# Interface changes in a minibinder against a Belliella plasmid stabilization system protein

## The starting design and its site

The starting design is a helical minibinder of 82 residues that lies against two helices and a neighboring loop of its target, a plasmid stabilization system protein from Belliella. All structures and binding effects described here are computed, not measured.

Target sequence: MKPDYTVLFNPSVAQDINKNTEYFLNIVKNEKIKEKFLKSIEKTISNIKSNPFHYQIRYSNIRLIKVKPFQHLLHFWIDQEKLQLKIEGIFHPSQNPRDWEKRINH

Starting binder sequence: MTKEEKETMLRYIAIVEEAIKKRDLKKAKETLKKIAKYMKEHPAVASPDAKEVFQLVVNAANKGDFRIQGLLNAVKLSIKLQ

Co-folded model of the target and the binder:
Amino acid sequence: MKPDYTVLFNPSVAQDINKNTEYFLNIVKNEKIKEKFLKSIEKTISNIKSNPFHYQIRYSNIRLIKVKPFQHLLHFWIDQEKLQLKIEGIFHPSQNPRDWEKRINH
Amino acid sequence: MTKEEKETMLRYIAIVEEAIKKRDLKKAKETLKKIAKYMKEHPAVASPDAKEVFQLVVNAANKGDFRIQGLLNAVKLSIKLQ
Repeated sequence: MKPDYTVLFNPSVAQDINKNTEYFLNIVKNEKIKEKFLKSIEKTISNIKSNPFHYQIRYSNIRLIKVKPFQHLLHFWIDQEKLQLKIEGIFHPSQNPRDWEKRINH
Repeated sequence: MTKEEKETMLRYIAIVEEAIKKRDLKKAKETLKKIAKYMKEHPAVASPDAKEVFQLVVNAANKGDFRIQGLLNAVKLSIKLQ
């Protein structure tokens, strides 16, 4: 059996979740989609816990997984010594500052 | 964390969510105080990170800002995934 990893949220990730929750409530105005987003995050984390090394490193030590069916990407890394999955952010790619910076710095 | 502690925390959080939905902000604040007390009496129910997130919830509520659904869900996730 694979080791059971502990999932860690820092407060900035909780603020990411809240920001996206408020977007669905205030801009999309759809509580059902908000509920689906939150359940999708929980499912995504469960998938990571069951096989964390399945996801390839994309930059630095960060691995990415899509929060299906949404386009949001969950950024995490694995502290194998401590058996910890450290979530660093949940971002929508169209609102990523890197995407905005690319358009400006041409 | 015991099963009873987990269920109690999730029940309290649900009461806060329902109170906010009904605009019963006094009930929401009262229940947040009960959660804070319960977490002090039961130190295993939340990780240090979850306790910090819960402090953000309390701070927002004290300012009258009840746009905290995602923060409450982050606390719930920490409880469910322990």

Target residues are always labeled as such, and all others belong to the binder. On binder helix 3, Asp49, Glu52, Val53 and Leu56 cover target Phe9, Pro11, Ala14 and Gln15. Arg67, in the following loop, joins Gly70 and Leu71 of helix 4 in making backbone hydrogen bonds to target Asn18. Helix 4 then runs past target Leu38, Glu42 and Ile45.

## The loop and the end of helix 4

The predicted effect of changing Arg67 to Gln is strongly detrimental to binding. Besides its backbone bond to target Asn18, the arginine rests against target Glu22, whereas the mutant cannot be placed reliably on the target. Loss of a positive charge beside an acidic residue is a plausible cause. The starting design remains the running best.

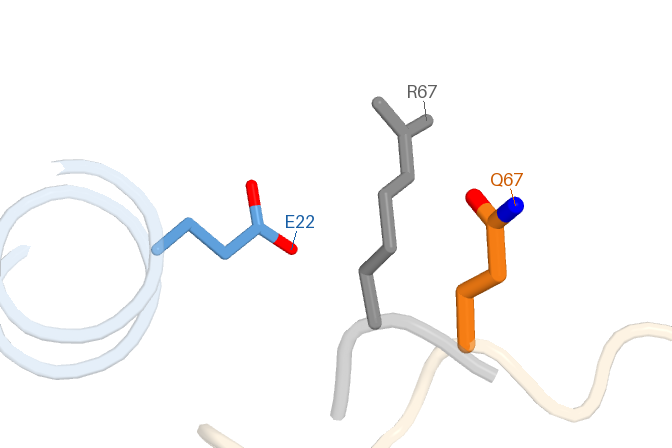
Arg67 to Gln beside target Glu22, with the old side chain in gray, the new one in orange and the target residue in blue. Only one of the repeated predictions is pictured each time, with dashes for its possible hydrogen bonds; the description keeps to bonds found in a majority of the models.

Leu81 to Phe is worth a look, because it greatly improves predicted binding. Near the end of helix 4, leucine touches target Ile45 and makes a backbone hydrogen bond to target Lys49. Phenylalanine trades that bond for one between its backbone and that of target Val7, and lies against target Val7, Glu42, Ile45 and Ser46. The larger ring probably fills this partly nonpolar site more completely. Val53, Leu77 and Ser78 also gain contacts with target Pro11, Ile45 and Phe9, respectively. This mutant becomes the running best.

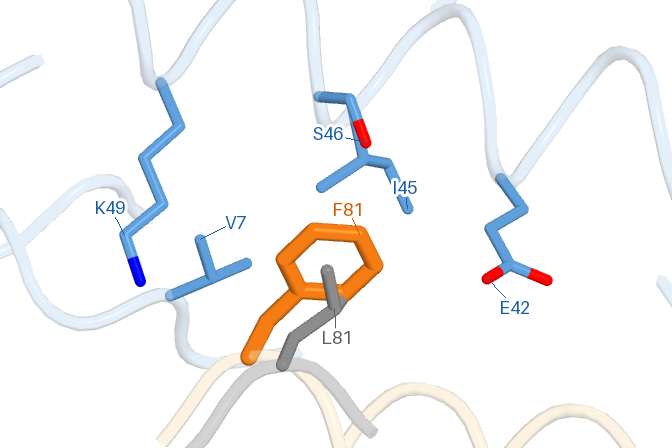
Leu81 to Phe among target Val7, Glu42, Ile45, Ser46 and Lys49.

## Helix 3 and the turn into helix 4

Computationally, the binder carrying Glu52 to Tyr and Leu56 to Asn binds much less favorably than the running best. The original helix 3 residues touch target Pro11 and Gln15, respectively, but the mutant has no dependable binding mode. The effects of a bulky ring at one position and a polar amide at the other cannot be separated.

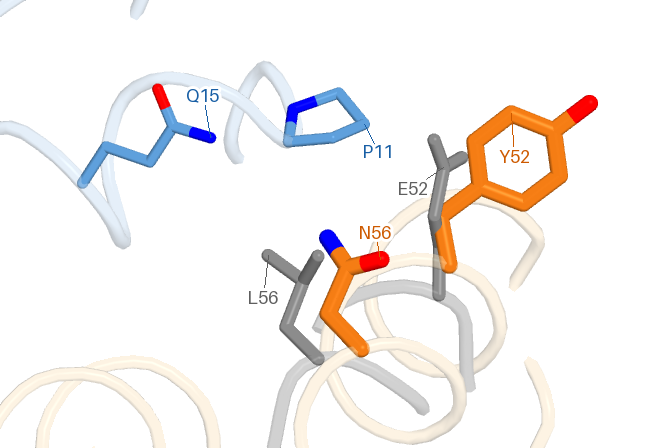
Glu52 to Tyr and Leu56 to Asn, with target Pro11 and Gln15.

If the binder takes on Glu52 to Gly, its engagement with the target will likely be preserved. Contact between this position and target Pro11 nearly vanishes, and Val53, Leu71 and Ser78 also lose some packing, while Leu56 now reaches that proline. The glutamate side chain therefore seems dispensable, but with no clear gain the change is not kept.

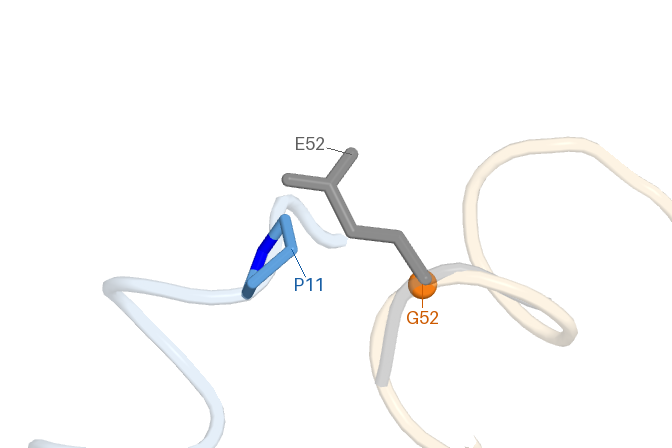
Glu52 to Gly next to target Pro11.

The Gln69 to Arg mutant looks, in the prediction, like a far worse binder than the running best. Early in helix 4, glutamine hydrogen-bonds to target Lys34. Arginine reaches target Leu25 and forms a salt bridge with target Glu31, but brings its positive charge close to that same lysine, and Leu77 loses contact with target Ile45. Replacing a hydrogen bond with repulsion may outweigh the new interactions.

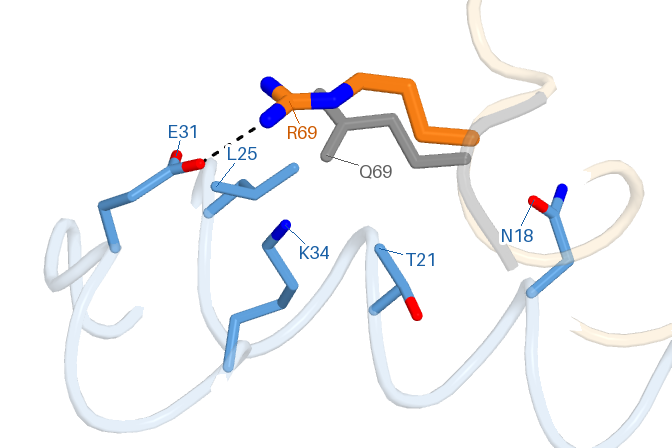
Gln69 to Arg, with target Asn18, Thr21, Leu25, Glu31 and Lys34.

The computed effect of Leu56 to Asn together with Arg67 to Leu is severely detrimental. In the running best these positions meet target Gln15 and Glu22, respectively, and the mutant yields no trustworthy complex to compare. The result fits a preference for positive charge at position 67, although either change could be responsible.

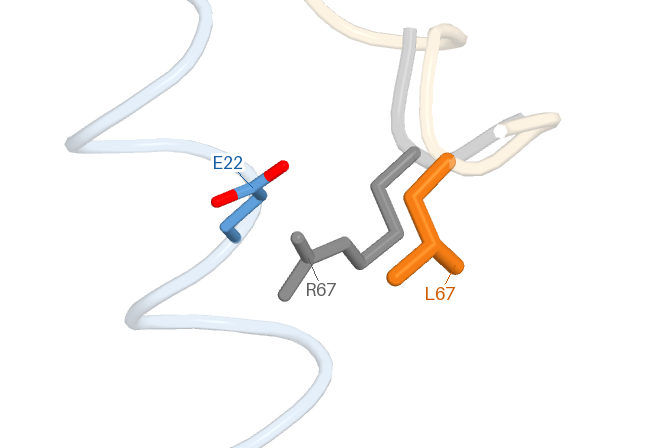
Arg67 to Leu beside target Glu22.

## Helix 4 and the loop before it

The pairing of Gly70 to Ser with Phe81 to Met merits a look, because it sharply impairs predicted binding. It adds a side chain where the backbone bonds to target Asn18, and removes the ring seated between target Val7 and Ile45. The mutant's position on the target is uncertain, so the loss cannot be traced to a particular contact or change.

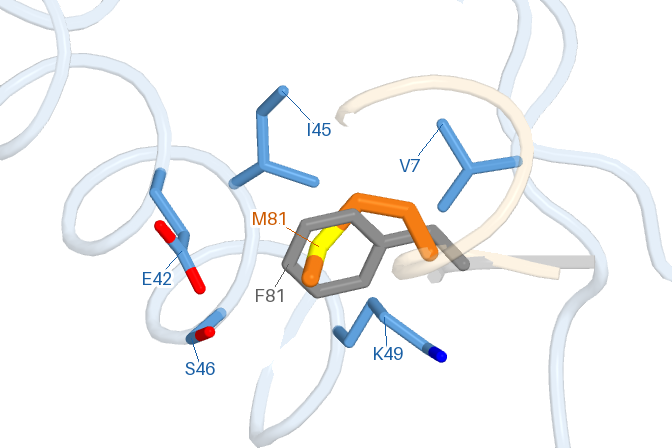
Phe81 to Met among target Val7, Glu42, Ile45, Ser46 and Lys49.

The binder carrying Lys80 to Asn is computed to bind far less favorably than the running best. Lysine lies along target Glu42 and forms a salt bridge with it, while the short, neutral asparagine hardly reaches it. Loss of this ion pair is the likely cause, though the hydrogen bond from Gln69 to target Lys34 also disappears.

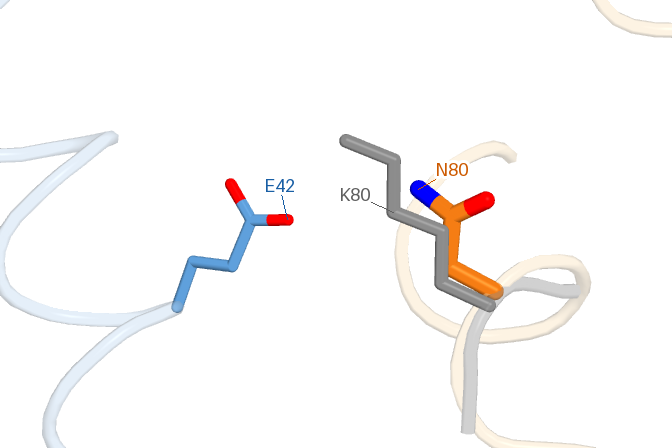
Lys80 to Asn opposite target Glu42.

If the binder takes on Arg67 to Ile, its engagement with the target is expected to be greatly impaired. Isoleucine retains both the backbone bond to target Asn18 and the contact with target Glu22, so the local contacts do not explain the drop. Farther away, Leu77 parts from target Ile45. Like glutamine and leucine, isoleucine is uncharged, which suggests that attraction to the target glutamate matters.

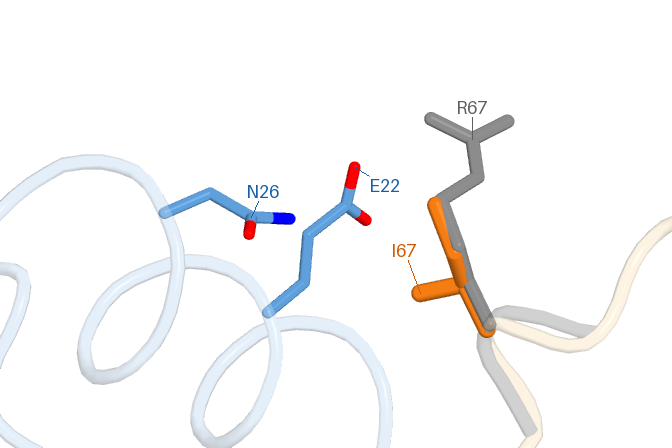
Arg67 to Ile, with target Glu22 and Asn26.

The mutant combining Leu56 to Asp and Arg67 to Gln is predicted to be a much worse binder than the running best. It replaces the side chains that meet target Gln15 and Glu22, and no convincing arrangement of the complex emerges. Arg67 to Gln alone is very damaging in the starting design and may suffice here, leaving the role of the aspartate unresolved.

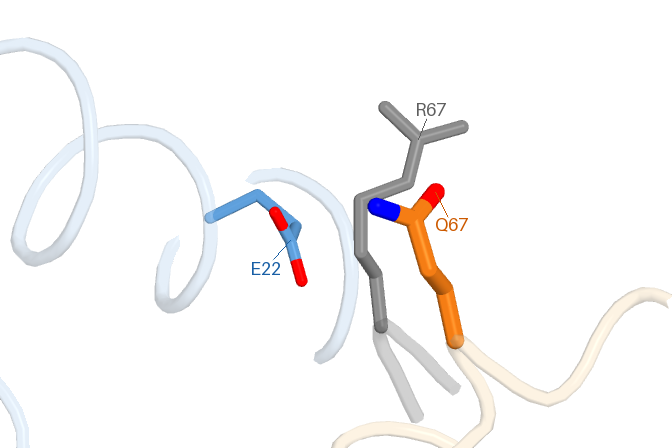
Arg67 to Gln near target Glu22.

The modeled effect of Gly70 to Phe on binding is highly detrimental. Glycine sits where helix 4 comes close enough to bond to target Asn18 through its backbone. With phenylalanine the binder finds no well-defined placement, probably because there is no room for a ring between the two helices.

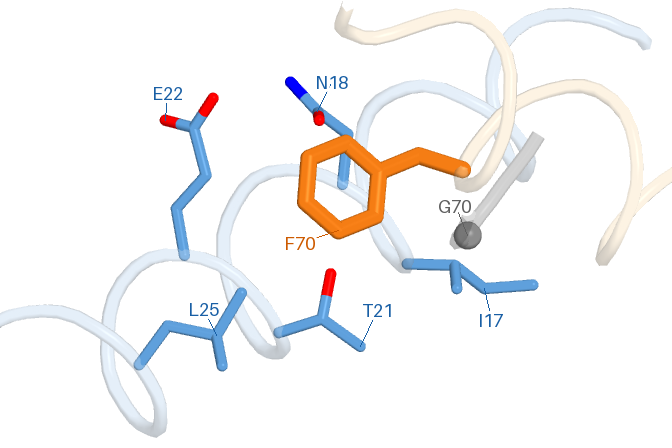
Gly70 to Phe, with target Ile17, Asn18, Thr21, Glu22 and Leu25.

## Helix 3 around target Phe9 and Pro11

Glu52 to Gln is worth noting, because it leaves predicted binding essentially where it is. Glutamine leans on target Pro11 just as glutamate does, so the negative charge appears to contribute little. The running best retains Glu52.

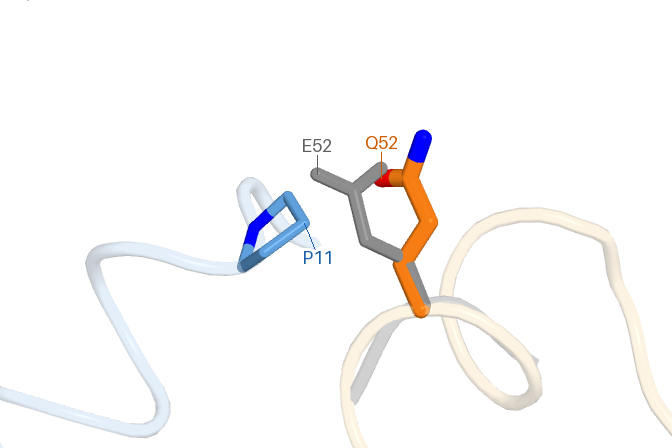
Glu52 to Gln next to target Pro11.

Computationally, the binder carrying Asp49 to Trp binds less favorably than the running best. Aspartate hydrogen-bonds to the backbone of target Phe9. Tryptophan bonds instead to the backbone of target Asn10 and spreads over target Phe9, Pro11 and Ala14. Although Gln82 gains a bond to the backbone of target Val7, packing is lost at Val53, Leu71 and Ser78. The large ring may win its contacts at the expense of the wider fit.

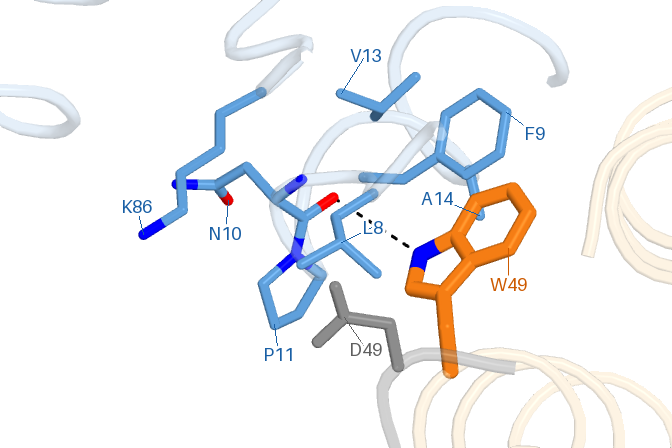
Asp49 to Trp, with target residues including Phe9, Asn10, Pro11 and Ala14.

With Glu52 changed to Ile, engagement with the target is expected to be preserved. Isoleucine keeps the contact with target Pro11, which Asp49 now touches as well. A nonpolar side chain might seem a better partner for proline, but it brings no clear benefit and is not carried forward.

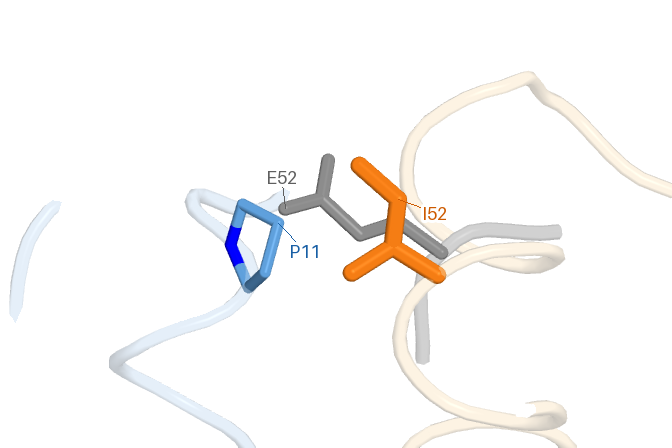
Glu52 to Ile beside target Pro11.

## Across the faces of helices 3 and 4

The Lys80 to Glu mutant looks, by computation, like a far poorer binder than the running best. The salt bridge to target Glu42 gives way to two negative charges side by side, with no contacts altered elsewhere. Together with the asparagine mutant, this points to a need for positive charge here.

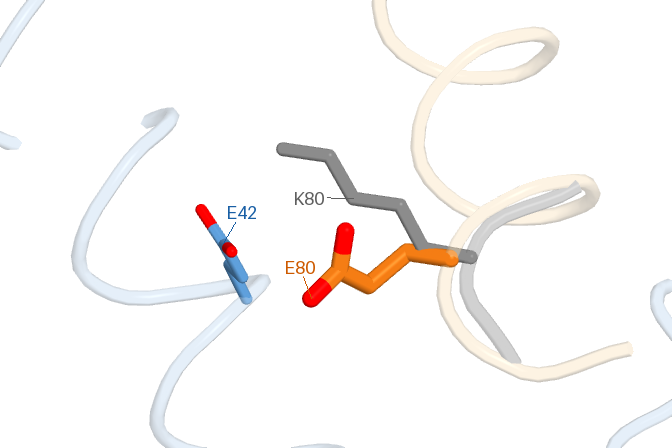
Lys80 to Glu opposite target Glu42.

The predicted effect of Gly70 to Ala on binding is strongly detrimental. Only a methyl group is added beside the backbone bond to target Asn18, yet the binder can no longer be positioned with confidence. As with serine and phenylalanine, the likely reason is that the helices approach too closely to admit a side chain.

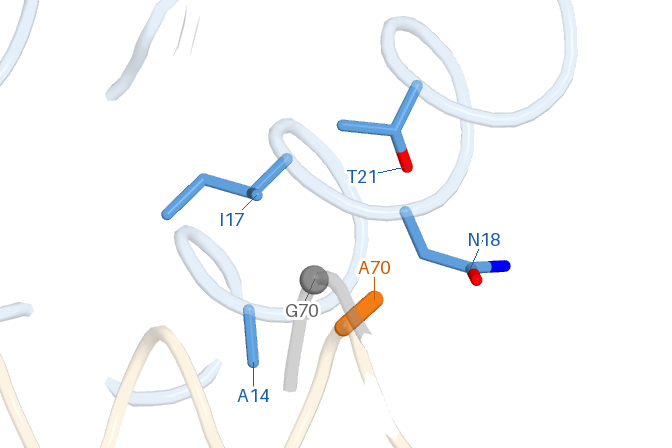
Gly70 to Ala, with target Ala14, Ile17, Asn18 and Thr21.

Asp49 to Leu combined with Lys80 to Arg deserves a look, because it greatly weakens modeled binding. Leucine touches target Phe9 and Pro11 but cannot make the aspartate's hydrogen bond. Arginine keeps the salt bridge to target Glu42 without the lysine's close packing. Elsewhere, the losses include the Gln69 bond to target Lys34 and the Leu77 contact with target Phe9. Neither change is tested alone, so their shares in the outcome are unknown.

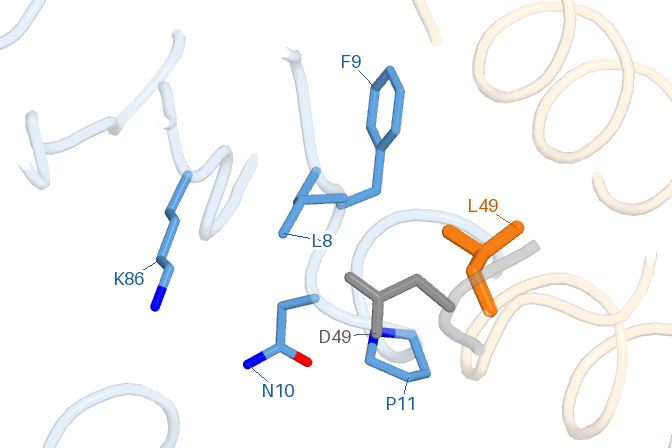
Asp49 to Leu, with target Leu8, Phe9, Asn10, Pro11 and Lys86.

The binder carrying Ile68 to Phe and Asn73 to Phe is computed to bind more favorably than the running best. Loop position 68 only grazes target Asn18 and Glu22 with either side chain. On helix 4, Asn73 touches target Leu38, and Phe73 extends that contact to target Ile41. Asp49 and Phe81 also pick up target Pro11 and Lys49, respectively, while Leu77 loses target Ile45. A ring at position 73 plausibly suits its aliphatic neighbors better than an amide does, but the gain can be assigned only to the pair. Both changes enter the running best.

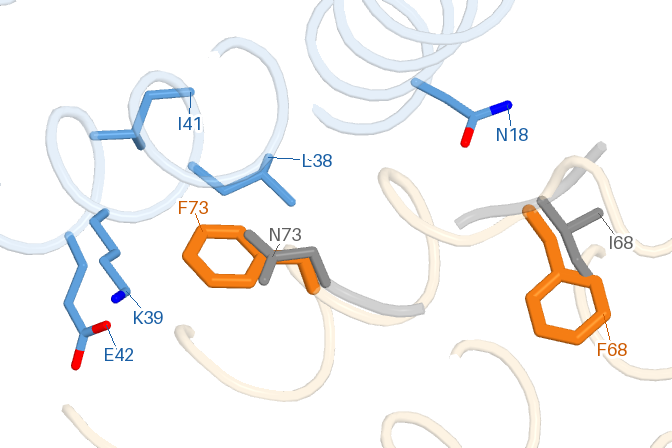
Ile68 to Phe and Asn73 to Phe, with target Asn18, Leu38, Lys39, Ile41 and Glu42.

The mutant with Leu56 to Met and Ser78 to Ile is predicted to bind about as well as the running best. Leu56 by now scarcely meets target Gln15, whereas methionine rests on target Pro11. Position 78 touches target Phe9 as either serine or isoleucine. Asp49 regains its bond to the target Phe9 backbone, but Asp49, Phe73 and Phe81 lose their newest packing contacts. These shifts may cancel, and neither change is kept.

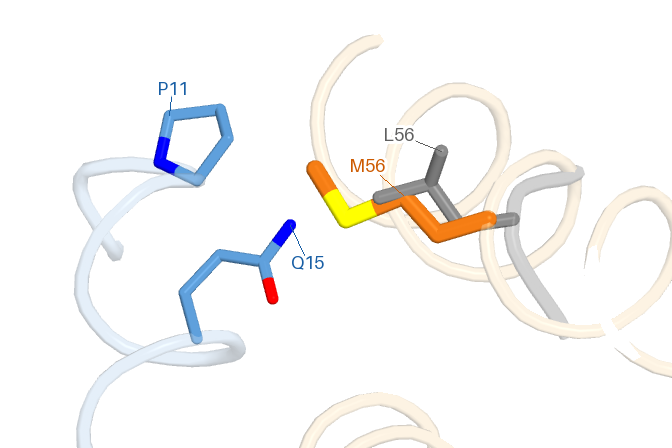
Leu56 to Met, with target Pro11 and Gln15.

## The interface as a whole

The best design overall carries Ile68 to Phe, Asn73 to Phe and Leu81 to Phe. It is predicted to bind far better than the starting design, and its interface is modeled with confidence.

Final binder sequence: MTKEEKETMLRYIAIVEEAIKKRDLKKAKETLKKIAKYMKEHPAVASPDAKEVFQLVVNAANKGDFRFQGLLFAVKLSIKFQ

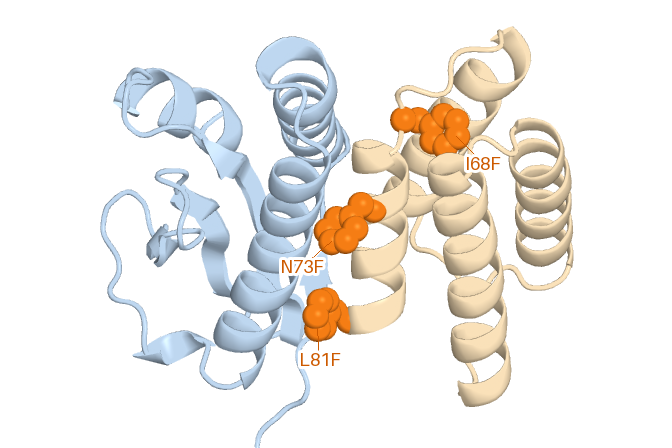
The final complex, with the target in pale blue, the binder in pale orange and the side chains that differ from the start as orange spheres.

The predictions favor a binder that relies on helix 4 and the loop before it. The clearest gain comes from an aromatic ring at position 81, against target Val7 and Ile45. Phenylalanines at 68 and 73 are favored as a pair, with the latter covering target Leu38 and Ile41. Around them, the preferred residues are glycine at 70 for a close approach to target Asn18, arginine at 67 beside target Glu22, lysine at 80 opposite target Glu42, and neutral glutamine at 69 to hydrogen-bond with target Lys34. Val53, Leu71, Ala74 and Leu77 supply nonpolar contacts, although their alternatives are untested.

On helix 3, position 52 accepts glycine, glutamine or isoleucine with little predicted effect, while aspartate fares better than tryptophan at 49. The predictions argue against adding a side chain at 70, removing the positive charge at 67 or 80, and placing a positive charge beside target Lys34, even when that creates a new salt bridge.